Mutational analysis of a minibinder against a Natrialbaceae carboxypeptidase regulatory-like domain-containing protein

The starting design was a 63-residue minibinder with three helices. Its N-terminal loop and first two helices lay against strands and loops of the target, a carboxypeptidase regulatory-like domain-containing protein from Natrialbaceae. All structures and binding effects described here were inferred by computation, not observed in experiments.

Target sequence: MRVVRSLTLEAATTEATVGDPVTVRVTDDFGRPIEGAVVTSESITAWTDERGRCQITFHTPGFRTLKAARSPGERVAYRSARATLRVVPEGRVPLARRIG

Starting binder sequence: SNNNSMSEKTMESIVSGSPEMLEEEGAEMIAPLQSFAEQLAKDGRPEYAARVRAVVEEYKARQ

In silico complex, binder last:
């Protein structure tokens, strides 16, 4: 029987800009980095390295749900985790030129 | 990509792991592992891609 560990998914920022890479980190419930976890948001996927980190770049603004999951090992299974990130547009539209 | 530097030990863990006991987590792994196998094939790692596809079939069988 395997031991069940919970994943923890954290983004380096609470707000990201379209086009800018966001570093995310996956650890277990003891704070250990988890290598080989997959972080997904819609069609975007990335796999964590030996420090439990990966980068994700978003191409549309909005609130995004990220999910982290990991294949079980010989002695451990992993409960997935979720996080929400706000993605804002790149640049600004000059407000003085807008006609409402 | 930085994400392609995964260690061989961790890769072996993923392809050797068994999808037991966590039915919901197993279902969540199917699409990411399929995408991973596609990327491995594109990266010139067809032997690992085939092993990942076999793992995907194990997850599907346990659904």
């Amino acid at each position: 029987m395997r031991v069940v560990r919970s994943l923890t998914l954290e983004a380096a920022t609470t707000e990201a800009t379209v086009g800018d890479p966001v570093t995310v980190r996956v650890t277990d419930d003891f704070g250990r980095p988890i290598e080989g976890a997959v972080v997904t948001s819609e069609s975007i996927t990335a796999w964590t390295d030996e420090r439990g980190r990966c980068q994700i770049t978003f191409h549309t603004p909005g609130f995004r749900t990220l999910k982290a999951a990991r294949s079980p090992g010989e002695r451990v299974a992993y409960r997935s985790a979720r996080a929400t990130l706000r993605v804002v547009p790149e640049g600004r539209v000059p407000l003085a030129r807008r006609i409402g | 990509s930085n994400n392609n530097s995964m260690s061989e030990k961790t890769m072996e863990s993923i392809v050797s792991g068994s999808p037991e006991m966590l039915e919901e987590e197993g279902a969540e792994m199917i699409a990411p592992l399929q995408s991973f196998a596609e990327q491995l094939a594109k990266d010139g790692r067809p032997e690992y891609a085939a092993r990942v596809r076999a793992v995907v079939e194990e997850y599907k069988a346990r659904q």

Binder residues M6, I14, M29, L33 and F36 gathered around target W47, with binder P32 resting on target V38 and T40. Polar contacts surrounded this patch. The binder's S7 and T10 hydrogen-bonded to target E35, its S13 to target R70 and its Y59 to target S71, while its E20 and E28 formed salt bridges with target R2 and R82, respectively. Each variant was made from the best binder so far, the incumbent, and compared with it.

The first variant carried G17I, at a helix 1 glycine that only grazed target P72. Next to the incumbent, it was predicted to bind worse. No reliable binding pose emerged, but a branched side chain may be hard to fit where the helix passes this target loop.

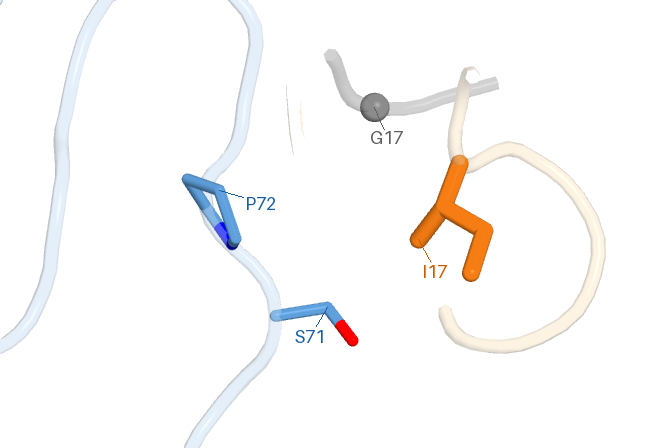
G17I near target S71 and P72, with the old side chain in gray, the new one in orange and target residues in blue. Here and below, any dashes link polar atoms that lie close in one sampled model; the text follows the consensus of the predictions, so the two can differ.

S18N+L22M+S35Y+F36Y altered helices 1 and 2. Binder S18 had lightly touched target R2 and P72, binder L22 target V4, Y78 and R79, and binder S35 target T45, while F36 had leaned on target W47. With these mutations, predicted binding weakened. The complex could not be modelled with confidence, and no single mutation could be blamed.

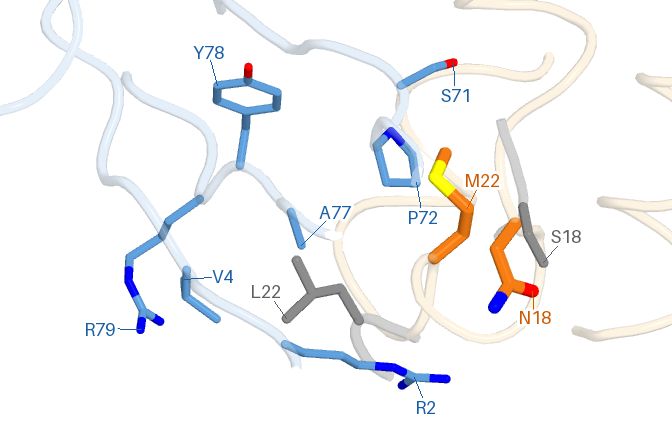
L22M and S18N with target R2, V4, S71, P72, A77, Y78 and R79.

N3M+S13R+E20D+E28D replaced a loop asparagine that brushed target W47, the serine bonded to target R70, and the glutamates paired with target R2 and R82. As a result, computed affinity was lost, and the binder's placement became uncertain. The shorter aspartates may have reached their partners poorly, or the new arginine may have been repelled by target R70.

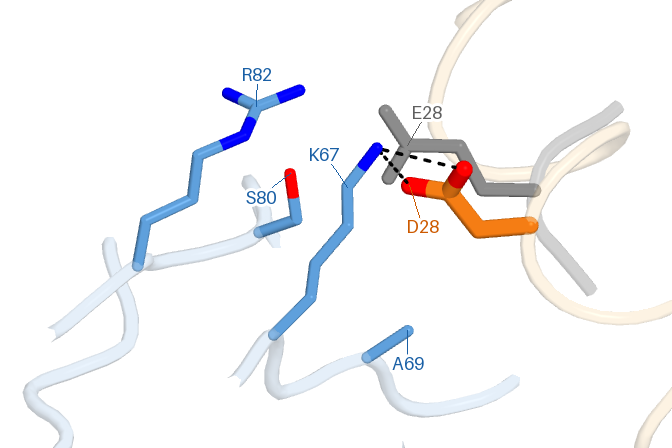
E28D with target K67, A69, S80 and R82.

E28K reversed the charge of the helix 2 glutamate that had hydrogen-bonded to target S80 and paired with target R82. It made predicted binding much weaker. No dependable pose was obtained, though a lysine facing this basic part of the target plausibly turned attraction into repulsion.

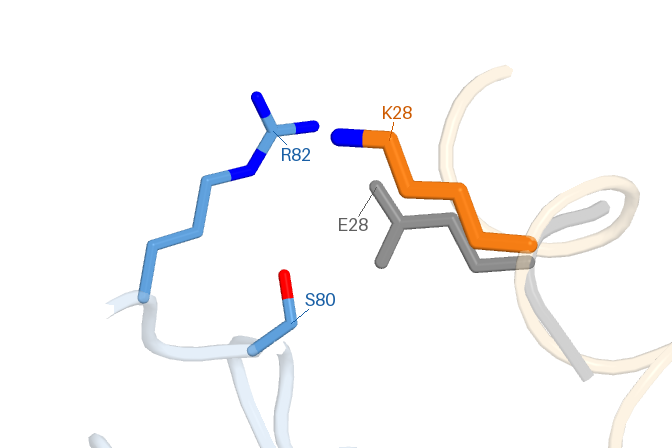
E28K with target S80 and R82, the variant superimposed on the earlier design's pose.

I14H put histidine in place of the helix 1 isoleucine lying against target G36 and W47. The computed result was a large loss in affinity, with no well-defined complex. A flat, polar ring was probably a poor substitute for an aliphatic group on this nonpolar surface.

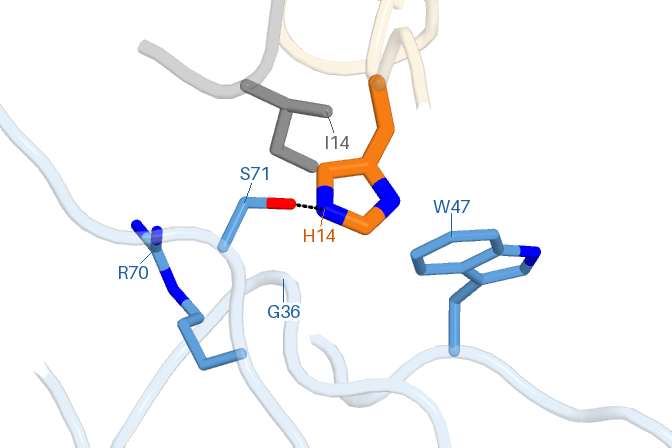
I14H with target G36, W47, R70 and S71.

E25Y changed a helix 1 glutamate that had contacted target R79 and S80 and hydrogen-bonded to the latter's backbone. Relative to the incumbent, it made the modelled interaction stronger, and it was carried forward. The tyrosine lay on target A69 and S80, and the pose shifted. Binder S13 gained a backbone hydrogen bond with target S71, binder E20 met target P72, and binder M21 met target A69. Meanwhile, binder M29 left target A69 and R70, and binder P32 left target V38. The ring may have covered the small alanine better than a carboxylate could, although the wider rearrangement may also have contributed.

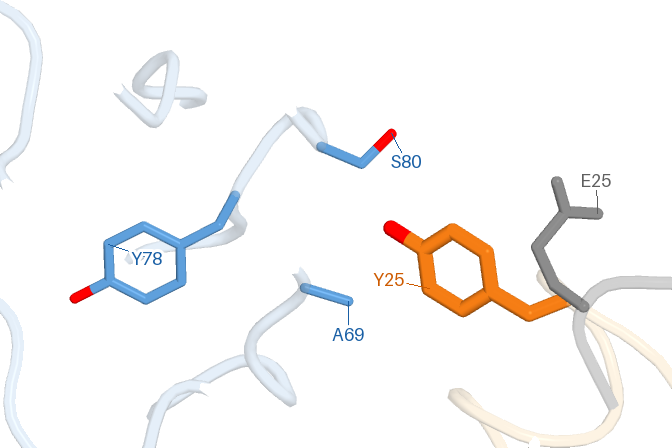
E25Y with target A69, Y78 and S80, the old binder superimposed on the new pose.

S5Y+T10Y+E20M+P32V came next. Binder S5 had skimmed target E35, D49 and E50, binder T10 had bonded to target E35, binder E20 had engaged target R2 and P72, and binder P32 had rested on target T40 and T45. Next to the incumbent, this variant was predicted to bind far worse. It had no trustworthy pose, and removing polar partners of both target E35 and R2 was only one possible cause.

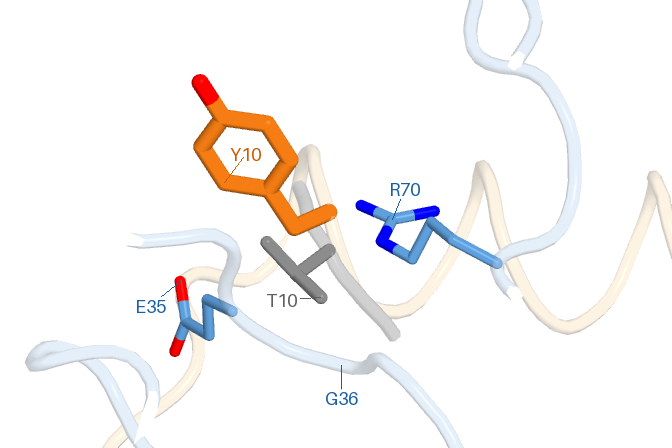
T10Y with target E35, G36 and R70, the variant superimposed on the earlier design's pose.

A31H enlarged a helix 2 alanine that had no persistent contact with the target. With it, predicted binding held about steady, and the mutation was not adopted. The histidine also found no lasting partner, which probably explained the lack of effect.

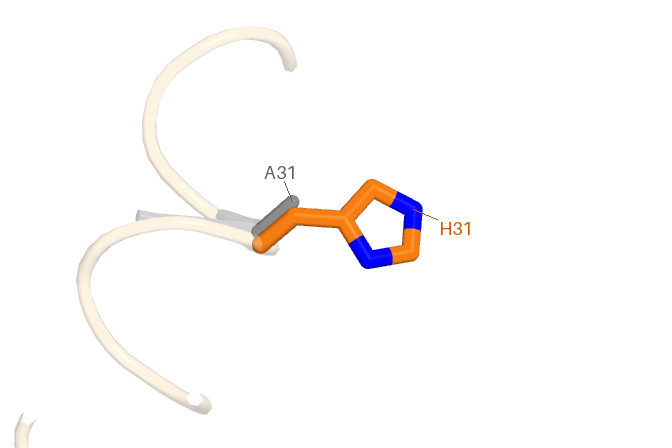
A31H, with no target residue near enough to be drawn.

N4S+I14M+G17S+Y25N combined a change at a loop position that made no stable contact with changes along helix 1. There, I14 had covered target G36 and W47, G17 had grazed target S71 and P72, and Y25 had lain on target A69 and S80. As a result of these mutations, much of the computed affinity was lost. The binding mode was unresolved, but disturbing the packing of both the isoleucine and the tyrosine was a plausible cause.

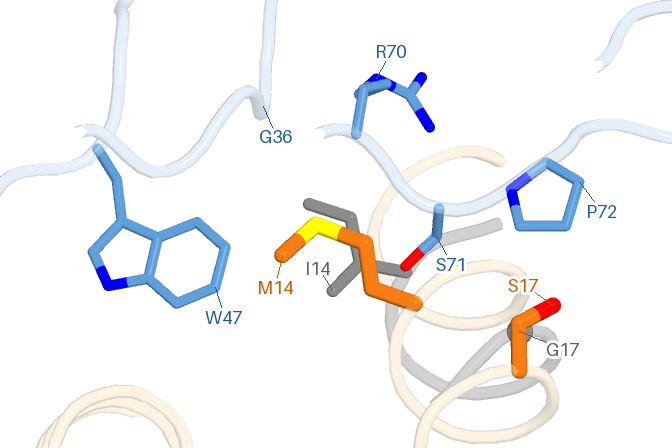
I14M and G17S with target G36, W47, R70, S71 and P72.

T10L replaced the helix 1 threonine that both touched and hydrogen-bonded to target E35. It made predicted binding much weaker. Leucine still touched the glutamate but could not bond to it, and binder S7 also lost its backbone and side-chain bonds there. Binder M21 gained contact with target V38, apparently too little to compensate. The threonine hydroxyl therefore seemed to support a polar network extending into the binder's loop.

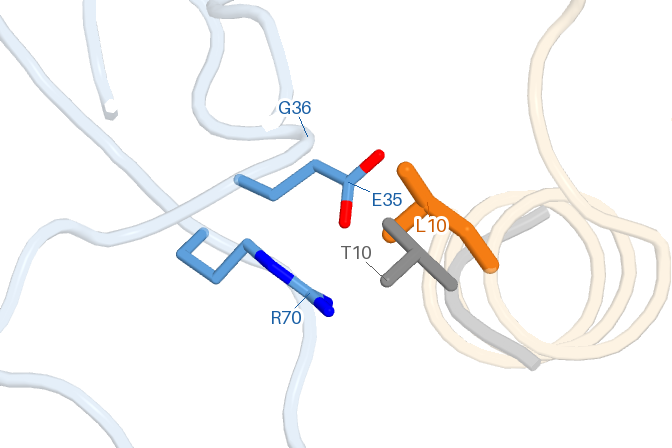
T10L with target E35, G36 and R70.

N4S+E28M+M29H+F36L chiefly altered helix 2. In the incumbent, binder N4 had no regular partner, binder E28 now paired with target K67, binder M29 contacted target V38, and binder F36 leaned on target W47. The prediction was a gain in affinity, and the whole set was kept. Binder S4 grazed target E50, M28 made no lasting contact, H29 lightly touched target V38 and W47, and L36 stayed against target W47. Elsewhere, binder M21 reached target P72 and binder P32 gained a backbone hydrogen bond with target W47, while binder S13 lost its bond to target S71 and binder Y25 left target S80. The mutated residues' own contacts did not explain the gain. Helix 2 may have settled better around the tryptophan, but no mutation could be credited individually.

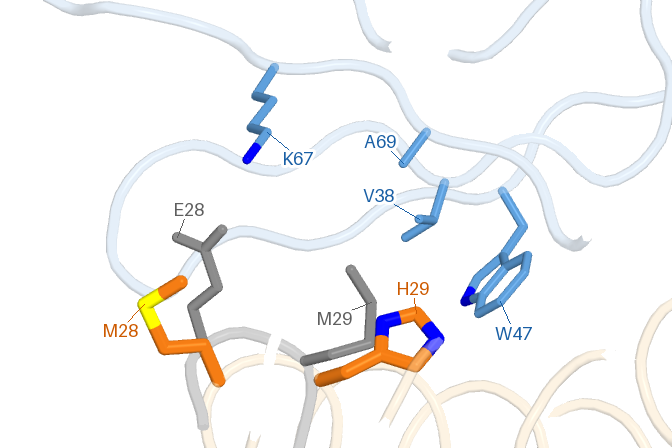
M29H and E28M with target V38, W47, K67 and A69.

A31H was then tried on this new incumbent, in which the alanine still lacked a stable target contact. It made the modelled interaction stronger and was retained. The histidine now lay against target T45, and binder P32 regained contact with target V38. Because the same mutation had earlier been neutral, the intervening changes had probably brought this position within reach of the target strand.

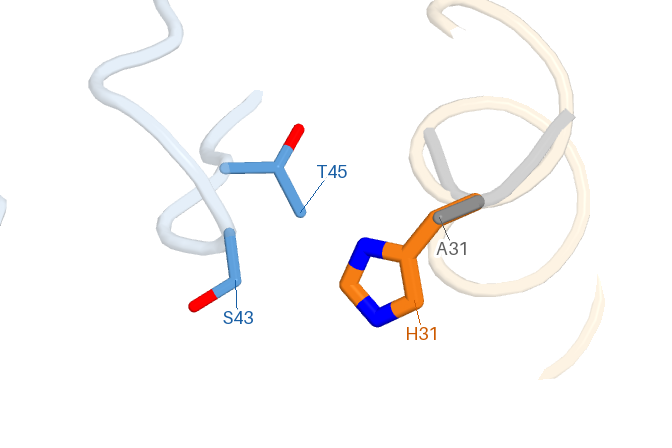
A31H with target S43 and T45.

I14S placed a small polar residue where isoleucine had covered target G36 and W47. Next to the incumbent, the variant was predicted to bind far worse, and it could not be placed reliably. Together with I14H, this suggested that the site needed nonpolar bulk of a suitable shape.

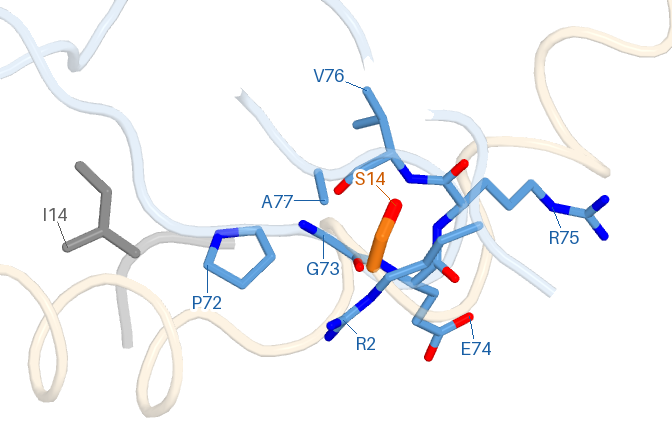
I14S with target R2 and P72 through A77, the variant superimposed on the earlier design's pose.

E20R reversed the charge of the helix 1 glutamate that paired with target R2 and touched target P72. With it, predicted binding weakened sharply. The arginine still touched that proline and bonded to its backbone, and binder Y25 bonded to the backbone of target Y78. However, the salt bridge was gone, binder M6 left target E35 and G36, and binder S7 lost its backbone bond with target E35. Repulsion from target R2 may have unsettled the binder as far away as its N-terminal loop.

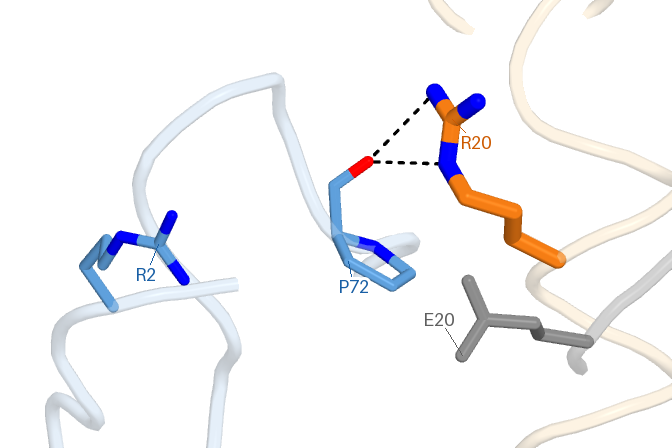
E20R with target R2 and P72.

L33A shortened a helix 2 leucine that sat against target W47. As a result, computed affinity fell steeply. No convincing pose remained, and the likeliest explanation was a gap in the hydrophobic cluster around the tryptophan.

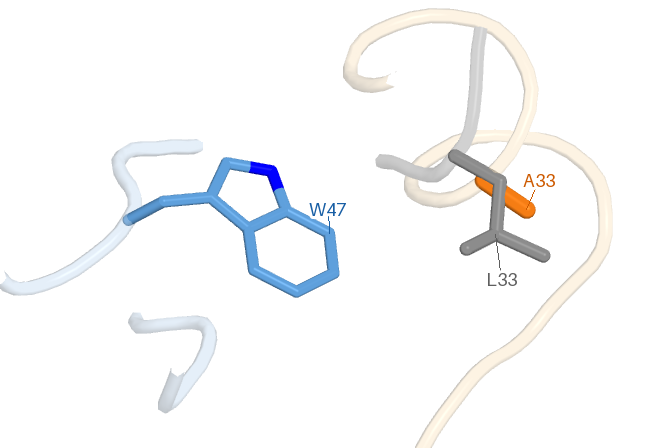
L33A with target W47.

P32V replaced the helix 2 proline that rested on target V38 and made a backbone hydrogen bond with target W47. It made predicted binding much weaker. Valine contacted target V38, T45 and W47, and binder I14 gained a backbone bond with target S71, but the bond to the tryptophan disappeared. Proline may have set a local helix geometry that mattered more than the added packing.

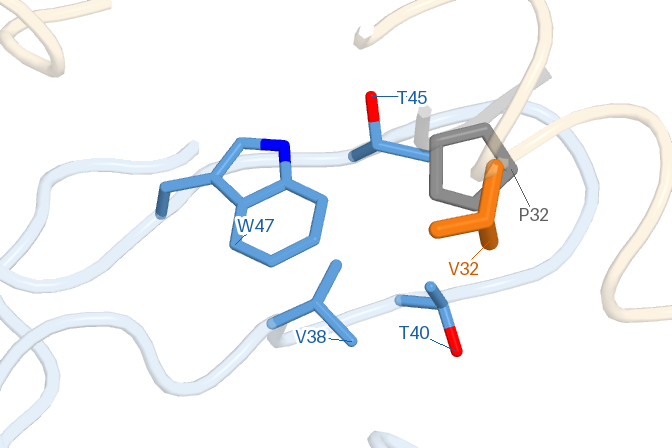
P32V with target V38, T40, T45 and W47.

Y25D exchanged the helix 1 tyrosine, by then lying on target K67 and A69, for a short acidic residue. The calculations indicated a large loss in affinity. The aspartate formed a salt bridge with target K67, but binder M21 left target A69 and binder P32 lost its bond with target W47. As with E25Y, this site appeared to reward aromatic coverage over a negative charge.

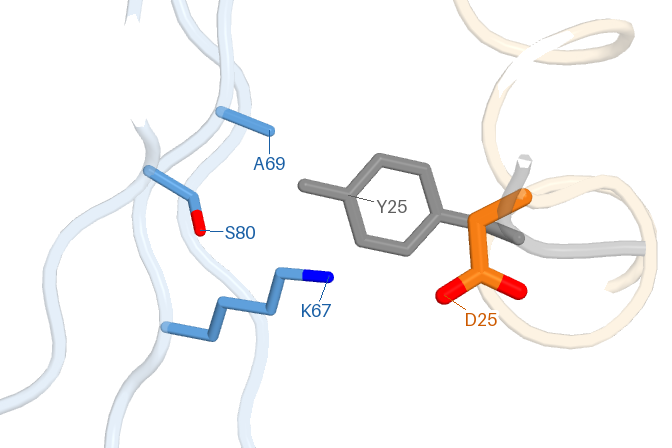
Y25D with target K67, A69 and S80.

L36Y put tyrosine in place of the helix 2 leucine abutting target W47. Relative to the incumbent, it made the modelled interaction far weaker and left the pose undetermined. Phenylalanine had been accommodated here in earlier designs, so the cause may have been the added hydroxyl, or less room for a ring after the other helix 2 changes.

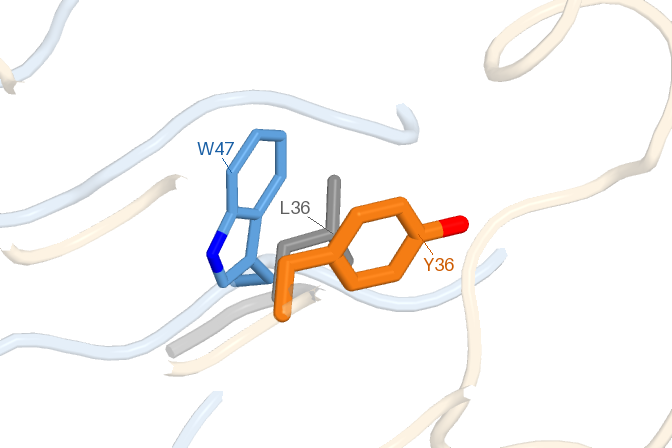
L36Y with target W47.

The best design overall was N4S+E25Y+E28M+M29H+A31H+F36L. It was predicted to bind far better than the starting design, and its interface was modelled with confidence.

Final binder sequence: SNNSSMSEKTMESIVSGSPEMLEEYGAMHIHPLQSLAEQLAKDGRPEYAARVRAVVEEYKARQ

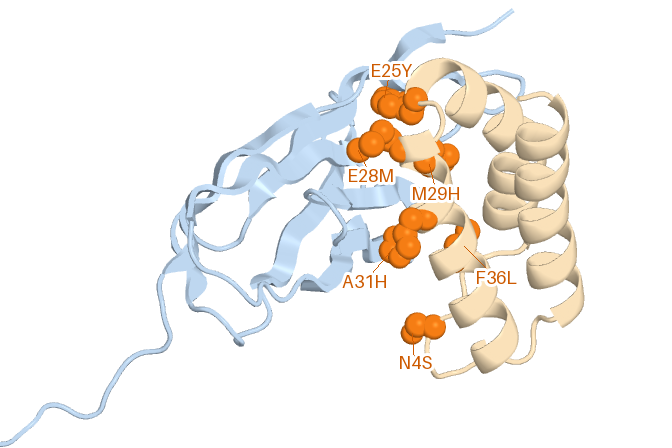
The final complex, with the target in pale blue, the binder in pale orange and side chains that differ from the start as orange spheres.

The predictions favored a binder that enclosed target W47 and the neighboring G36 and V38 with closely fitting nonpolar side chains: methionine at binder position 6, isoleucine at 14, and leucines at 33 and 36, with proline at 32 adding a backbone hydrogen bond. Beside this core, they favored tyrosine at binder position 25 over target K67 and A69, accompanied by binder M21 along target A69 through P72. Histidine at binder position 31 reached target T45, but helped only once N4S+E28M+M29H+F36L was present. At the polar edge, the favored arrangement kept hydroxyl side chains at binder positions 7 and 10 for target E35, serine at 13 for target R70, and glutamate at 20 for target R2.

In the binder, the predictions disfavored positive charge at 20 or 28, polar replacements at 14, a bulky branched residue at 17, loss of the hydroxyl at 10, an acid at 25, valine at 32, truncation at 33 and tyrosine at 36. New contacts were not enough to improve predicted binding when they came at the expense of the hydrogen bonds to target E35 or W47.